# Changing an antibody Fv against an exosome protein from Nanoarchaeota

Target, the exosome protein (possibly a single domain): MRVSEVKLSVIVHEGEDYNKIKEKVLDLLEGIDKEKVDIIENRGEGIVSSNLIYISVKIKKKEHIHTFFRNLIKRGLDIDRFLDEMNFDEDYNIYVRLDKSYLLEKDKVFPLYGDDVFHLKISIDGYGKDKEKVRDFFERYLKEVSNL

Starting Fv (heavy chain H:, light chain L:, each numbered sequentially): VH: EVKLHQSGAELVNPGASVKISCKAPGYTFTSRRIEWVKQRPGHGLEWIGEISLRSGKTNYNEKFKDKATFTADTSSNTAYMQLSSLTSDDSAVYYCAKNRFAYWGQGTTVTVSS VL: DIELTQSPSSMYASLGERVTITCKASQDRRVPINWFQQKPGKSPKTLIYHTDKLADGVPSRFSGSGSGQDYSLIISSLEFEDMGIYYCLQFGPYSNTFGGGTKLELK

The two are predicted to dock like this:
Amino acid sequence: MRVSEVKLSVIVHEGEDYNKIKEKVLDLLEGIDKEKVDIIENRGEGIVSSNLIYISVKIKKKEHIHTFFRNLIKRGLDIDRFLDEMNFDEDYNIYVRLDKSYLLEKDKVFPLYGDDVFHLKISIDGYGKDKEKVRDFFERYLKEVSNL
Amino acid sequence: EVKLHQSGAELVNPGASVKISCKAPGYTFTSRRIEWVKQRPGHGLEWIGEISLRSGKTNYNEKFKDKATFTADTSSNTAYMQLSSLTSDDSAVYYCAKNRFAYWGQGTTVTVSS
Amino acid sequence: DIELTQSPSSMYASLGERVTITCKASQDRRVPINWFQQKPGKSPKTLIYHTDKLADGVPSRFSGSGSGQDYSLIISSLEFEDMGIYYCLQFGPYSNTFGGGTKLELK
């Protein structure tokens, strides 16, 4: 198995500081060639708010994906908590929510199943995937990244 | 049904320590965190902190950082909470819980004699 | 840290009455609220998770709603077995916070 893609996304709600949130997204890409990642911004309307900005980043190169997770580790990513907060889709891609205010205000990563978050989608390629095998693989992956 | 099993009631002297156990079933579910909660008679619930049965990593409510110490035996799926320097304020029912408090232990009553 | 203020702290209600219990967060963190029921001498039991989702085995007379700082637990028609203490909870990066509780007693 290997990590084939990471998608990071966040909503900028009406009245929030777009530049602060955008800068935090870019901070998480430190050491990554930003010309080699897809950064997309879309405007939309929410049920409660008329103006939303969706910021999303897709990271596909192996070296950039490693650097991205190292940037999360540097910001205090708790591997056990991350593994506990993972959700899976039908293809066993991994979804994790990271508390938005904690990342913006303290520059710290905290997996939390909330409604105002940075969303991670982690695509895993491989044969014979199930939840337990993908979980075991990704645990080893994060432990390796945290060790260098 | 998922059941967490806690150790029995404790009657202890002021200044002593007590250690409470919480045994989780051997599930292959993703979450291995055990939450600890305090409830004094006639009072509300207070979150003490959590421990991972996977790694032994702990997170404490700052209020309880110097009162509670968590340990784990991952081979037996058992979490432990030690309460130190006991006072009458520590007399309470202590619960463990799992899966974002979806499953609770039966509670352990600690009574600090005066 | 956030605080959750439940209202009322205690109340009396009659069988068949619609009961509303509120939980007010000190900040809007856009984090869901869970609701728990505790009967005398028993452990708490999850009623509602993620603000409005009914836990397995919980009667449909229970519901939850809210957003921002204001959340509610509703019992559409009170049953004798619904007496006890009700708590709200919000998760957070610093701590998990319970409300002060609401004691529900039969009139």

All structures and outcomes here were computed by a structure prediction model, not measured.

## Step 1: L:Y94S

By the model, L:Y94S left the Fv about as likely to bind as before. The tyrosine in CDR-L3 had rested against the target's Y102 (unprefixed residues are the target's throughout), while serine made no lasting contact. That aromatic contact seemed dispensable, and the starting design stayed in place.

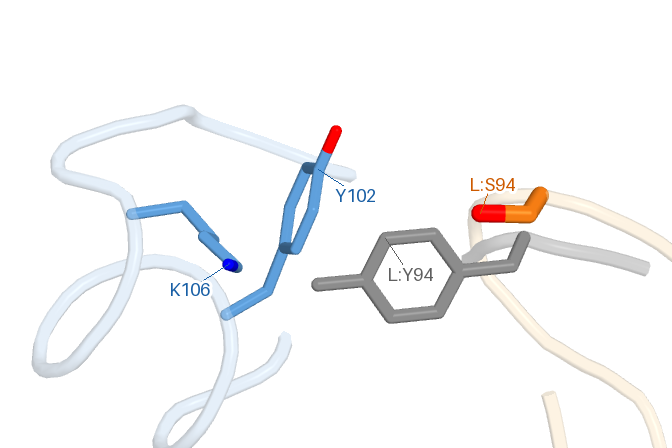
L:Y94S near Y102 and K106, with the old side chain in gray, the new one in orange and target residues in blue. Throughout, dashed lines are the polar contacts of just the one model drawn; a bond that most other predictions lack is treated as absent in the text.

## Step 2: H:T30W

H:T30W made no real difference to the predicted chance of binding and was not kept. Threonine in CDR-H1 had leaned on R135. Tryptophan can stack on arginine, but here it found no stable partner.

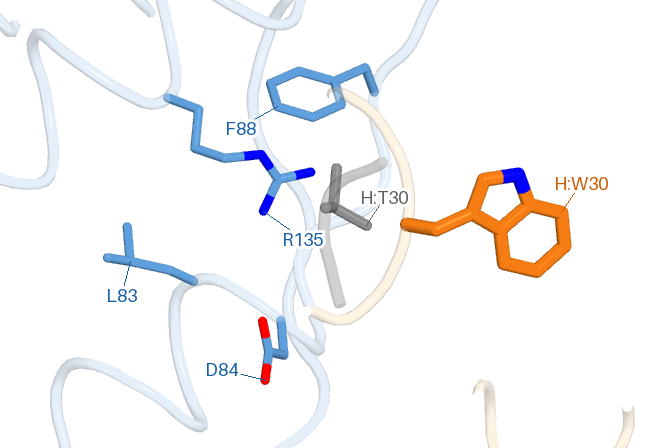
H:T30W with the target's L83, D84, F88 and R135.

## Step 3: L:P93F

With L:P93F, binding was about equally likely in the model. Phenylalanine retained the proline's contacts with Y102 and F110 and also reached D99. Next door, L:Y94 traded Y102 for R81 and F110, while L:R29 lost its salt bridge to D99. This reshuffling brought no net benefit, so proline stayed.

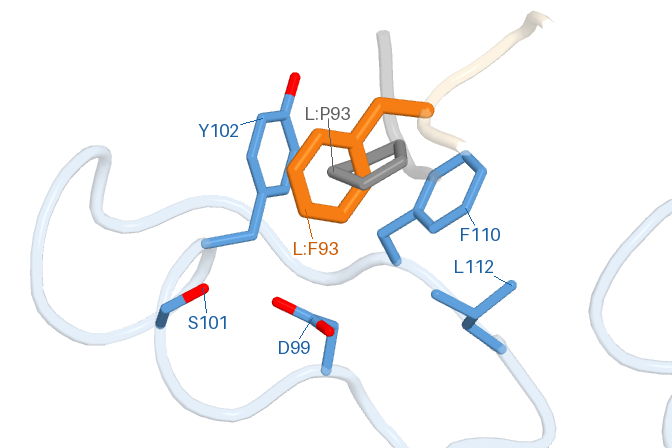
L:P93F beside D99, S101, Y102, F110 and L112.

## Step 4: L:G92F

L:G92F made the Fv more likely to bind, by the model, and gave the best design so far. The glycine in CDR-L3 had only grazed F110, and phenylalanine only grazed L112, so direct contact did not explain the gain.

Around it, L:P93 picked up D99, L:Y94 reached F110 and H:R100 met Y113, although the L:R29 salt bridge to D99 was lost. Replacing a flexible glycine may have steadied the loop against the target's hydrophobic patch.

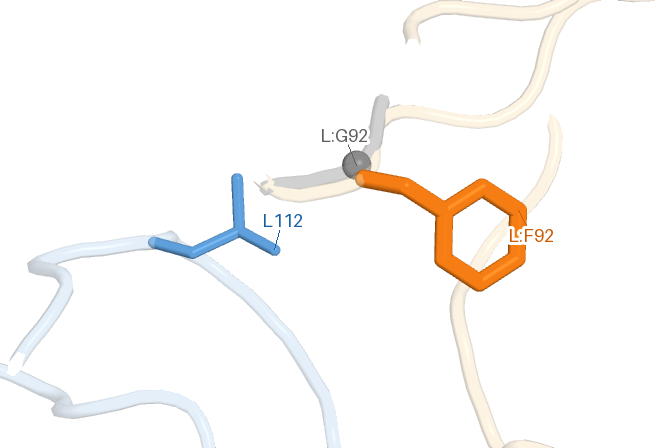
L:G92F and the target's L112.

## Step 5: H:R33Y

The model judged binding more likely again with H:R33Y, which joined L:G92F in the best design so far. Arginine in CDR-H1 had formed salt bridges with D84 and E85, but it also pressed against R81, another positive charge. Tyrosine lay against D78, D80 and R81, hydrogen-bonded to D78 and made a backbone hydrogen bond with D84. Meanwhile, H:R32 took over from H:R54 in pairing with D80 and touching L83.

A neutral ring probably suited this spot because it could cover a surface of mixed charges without repelling R81.

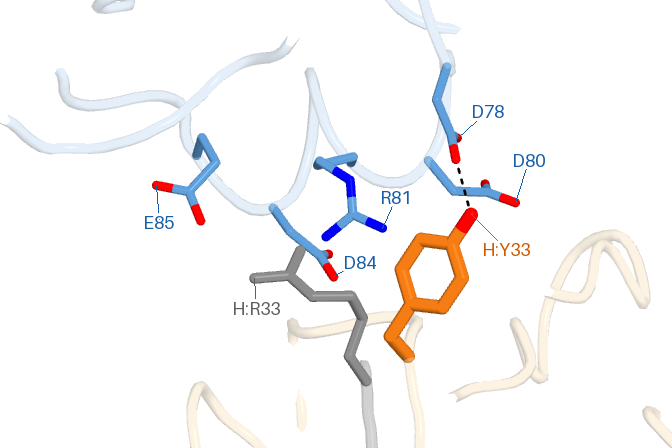
H:R33Y among D78, D80, R81, D84 and E85.

## Step 6: H:R32P

H:R32P was far less likely to bind, by the model, than the best design so far and was discarded. Arginine had made salt bridges with D80 and E139, contacts with D80 and L83, and a backbone hydrogen bond with D84. Proline merely sat against D80 and D84, and the neighboring H:Y33 lost its backbone bond to D84 too. Proline has no amide hydrogen and restricts backbone angles, so it may have disturbed the loop's fit to this helix.

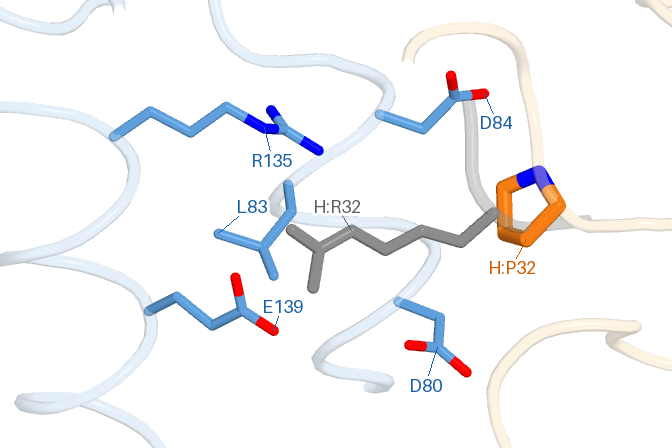
H:R32P with D80, L83, D84, R135 and E139.

## Step 7: H:R32Y

Predicted binding held level with H:R32Y, and arginine remained. Tyrosine gave up the salt bridges but lay against D80, L83 and D84 and preserved the backbone bond to D84. Together with the proline result, this suggested that backbone bonding and contact with the helix mattered more here than charge.

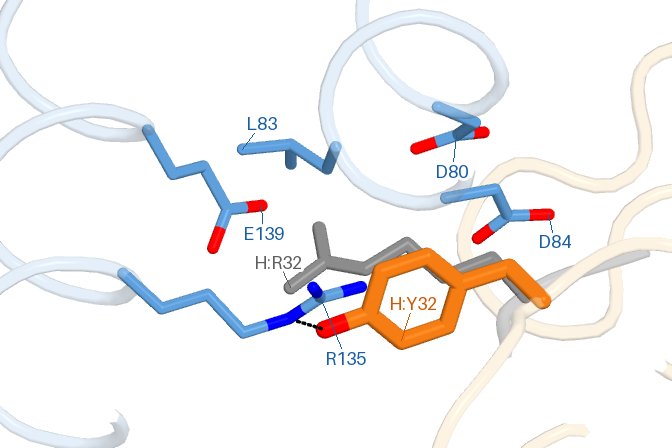
H:R32Y with D80, L83, D84, R135 and E139.

## Step 8: L:P93G

The modelled likelihood of binding fell sharply with L:P93G, which was dropped. Proline had nestled against Y102, F110 and L112, whereas glycine only skimmed D99, Y102 and F110. The heavy chain shifted too: H:Y33 lost its backbone bond to D84, and H:R100 came near the like-charged R81. Since phenylalanine had been tolerated earlier, the position probably needed nonpolar bulk, or less flexibility than glycine allows.

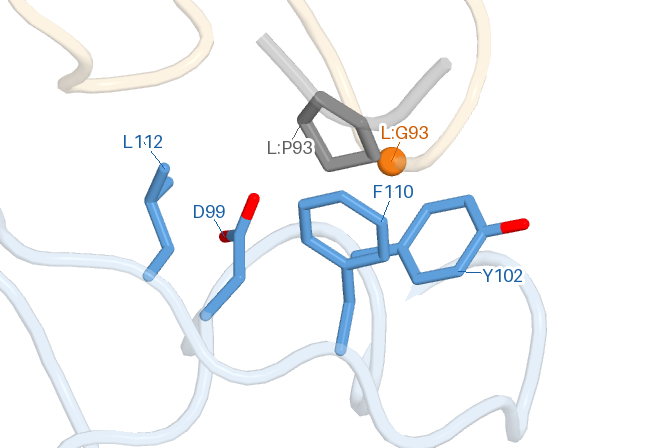
L:P93G beside D99, Y102, F110 and L112.

## Step 9: H:R100K

H:R100K was neither more nor less likely to bind in the model, so it was not adopted. Lysine in CDR-H3 maintained the salt bridge to E85. It lacked arginine's hydrogen bond to the D84 backbone, and H:Y33 also lost its backbone bond to D84. A positive charge facing E85 appeared sufficient here.

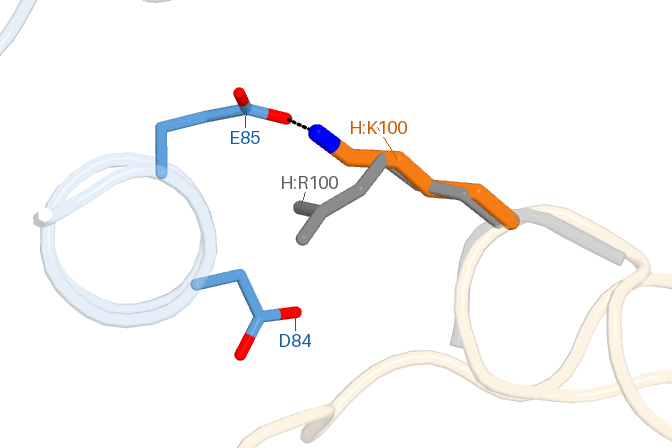
H:R100K next to D84 and E85.

## Step 10: L:R30Q

After L:R30Q, the model rated binding about as likely, but placed the Fv differently on the target. Arginine in CDR-L1 had a hydrogen bond to the target's histidine H13, a backbone-to-backbone bond with D115 and a salt bridge with D116. Glutamine instead touched E105 and hydrogen-bonded to K106. The tie therefore did not show that glutamine could fill arginine's role, and the change was left out.

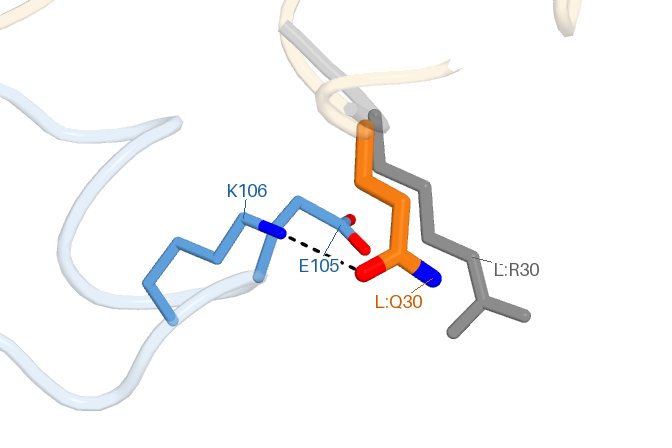
L:R30Q with E105 and K106, the old binder laid onto the new pose.

## Step 11: L:R30T

L:R30T made predicted binding much less likely and was rejected. The Fv again moved, and threonine touched only E105 in place of H13, D115 and D116. Both neutral replacements had altered the pose, suggesting that arginine helped anchor it at the acidic loop. The longer glutamine may have compensated through its bond to K106, which threonine lacked.

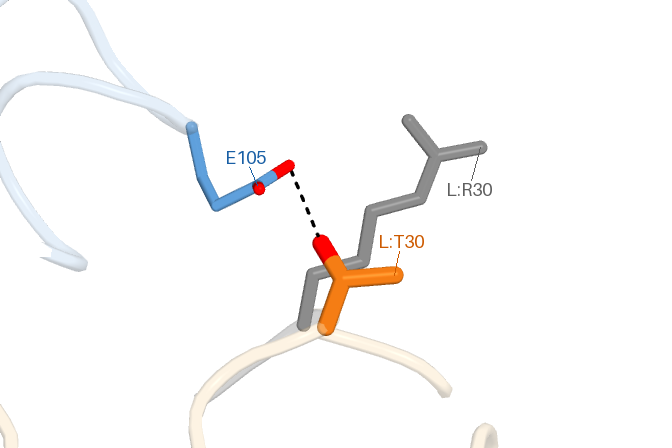
L:R30T with E105, the old binder laid onto the new pose.

## Step 12: H:S52F

By the model, H:S52F was much less likely to bind, so serine stayed. Its small side chain in CDR-H2 had fitted against D80 and hydrogen-bonded to it. Phenylalanine contacted D80 and R81 but could not supply that bond, and H:R32 lost its hold on D80 and L83. The ring probably crowded an aspartate that was better served by polar partners.

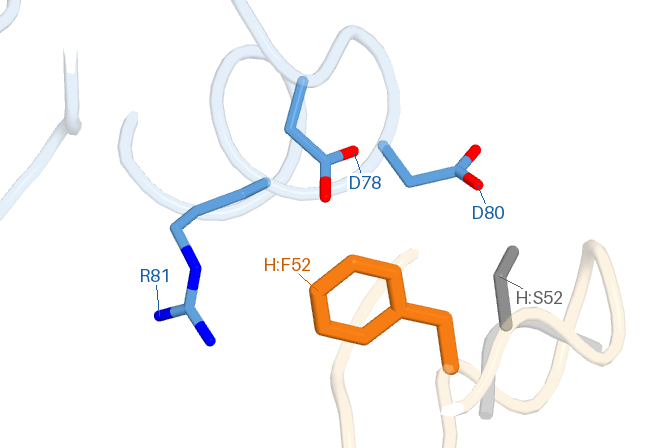
H:S52F near D78, D80 and R81.

## Step 13: L:F91D

L:F91D lowered the computed chance of binding and was set aside. Phenylalanine in CDR-L3 had packed against L112, which aspartate hardly reached. A short, charged side chain was presumably a poor partner for leucine, being costly to strip of water and offering little nonpolar surface.

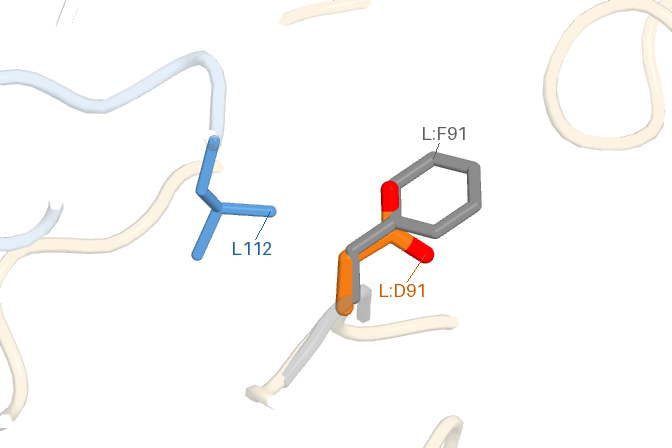
L:F91D and the target's L112.

## Step 14: H:S55N

The Fv carrying H:S55N was less likely to bind in the model and went no further. Asparagine in CDR-H2 hydrogen-bonded to D80 just as serine had. H:R54 gained a salt bridge to D80, but contacts slipped between H:S52 and D80, H:R32 and L83, and L:R29 and D99. The larger side chain may have nudged its neighbors out of place.

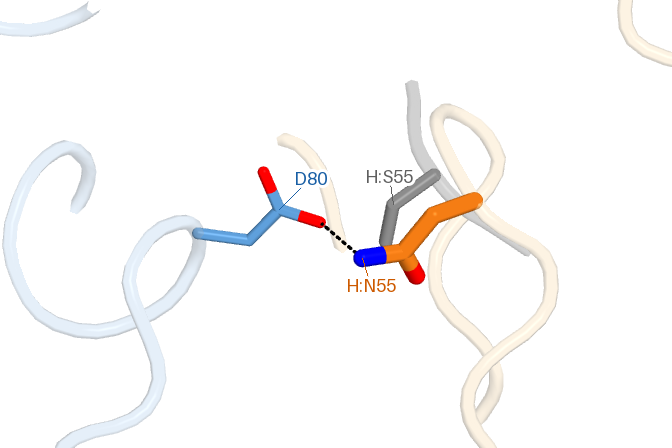
H:S55N facing D80.

## Step 15: H:Y33A

With H:Y33A, binding became far less likely by the model, and tyrosine was retained. Alanine only brushed D84, giving up the hydrogen bonds and the broad contact with D78, D80 and R81. H:R32 also came away from D80 and L83. Alanine, like tyrosine, carried no charge to repel R81, so the gain in step 5 probably depended on the ring and its hydroxyl as well.

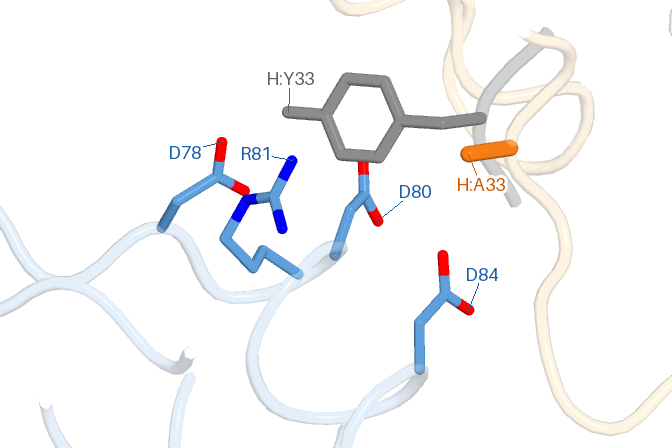
H:Y33A with D78, D80, R81 and D84.

## Step 16: H:S55H

H:S55H reduced the predicted likelihood of binding and was not carried forward. Histidine kept the hydrogen bond to D80 and added close contact with it. Elsewhere, H:K57 no longer packed against D78, nor H:R100 against E85, and L:R29 lost its salt bridge to D99. As with asparagine, preserving the hydrogen bond was not enough, which pointed to a preference for serine's small size.

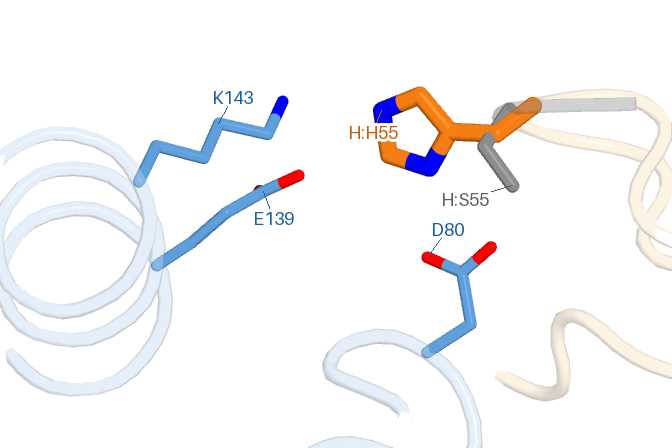
H:S55H with D80, E139 and K143.

## Step 17: L:R29N

The model found L:R29N about as likely to bind, though in a different pose, and the best design so far stood. Arginine in CDR-L1 had paired with D99, while asparagine made only glancing contact with K106. That salt bridge had also vanished in earlier steps without a penalty, so it seemed inessential, although the moved pose made this comparison less direct.

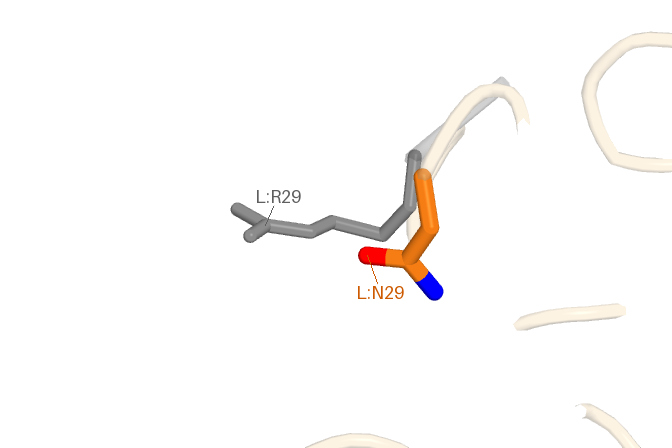
L:R29N, with the old binder laid onto the new pose and no target residue close enough to draw.

## The final design

The best design overall carried L:G92F/H:R33Y. By the model it was far more likely to bind than the starting Fv, though its predicted interface was only moderately confident.

Final sequence: VH: EVKLHQSGAELVNPGASVKISCKAPGYTFTSRYIEWVKQRPGHGLEWIGEISLRSGKTNYNEKFKDKATFTADTSSNTAYMQLSSLTSDDSAVYYCAKNRFAYWGQGTTVTVSS VL: DIELTQSPSSMYASLGERVTITCKASQDRRVPINWFQQKPGKSPKTLIYHTDKLADGVPSRFSGSGSGQDYSLIISSLEFEDMGIYYCLQFFPYSNTFGGGTKLELK

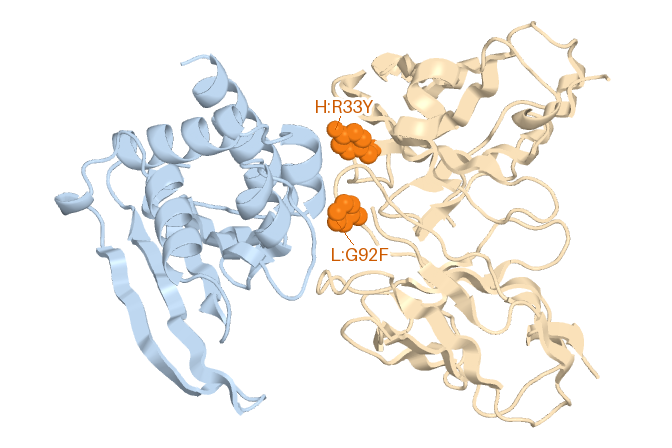
The final complex, with the target in pale blue, the binder in pale orange and the side chains that differ from the start as orange spheres.

## What this target wants from a binder

On the mostly acidic stretch from D78 to E85, the predictions favored tyrosine at H:33, covering D78, D80 and R81, and small serines at H:52 and H:55, hydrogen-bonded to D80. Arginine or tyrosine served at H:32, with a backbone bond to D84, and arginine or lysine at H:100, facing E85. The salt bridges from H:E50 to R81, H:R54 to E139 and H:K57 to D78 were present but untested.

At the hydrophobic patch of Y102, F110 and L112, the predictions favored phenylalanine at L:91 and L:92 and proline or phenylalanine at L:93. Arginine at L:30 appeared to hold the pose at D115 and D116, while the contacts of H:T30, L:R29 and L:Y94 mattered less.

The model disfavored proline at H:32, arginine or alanine at H:33, larger side chains at H:52 and H:55, threonine at L:30, aspartate at L:91, and glycine at L:92 or L:93.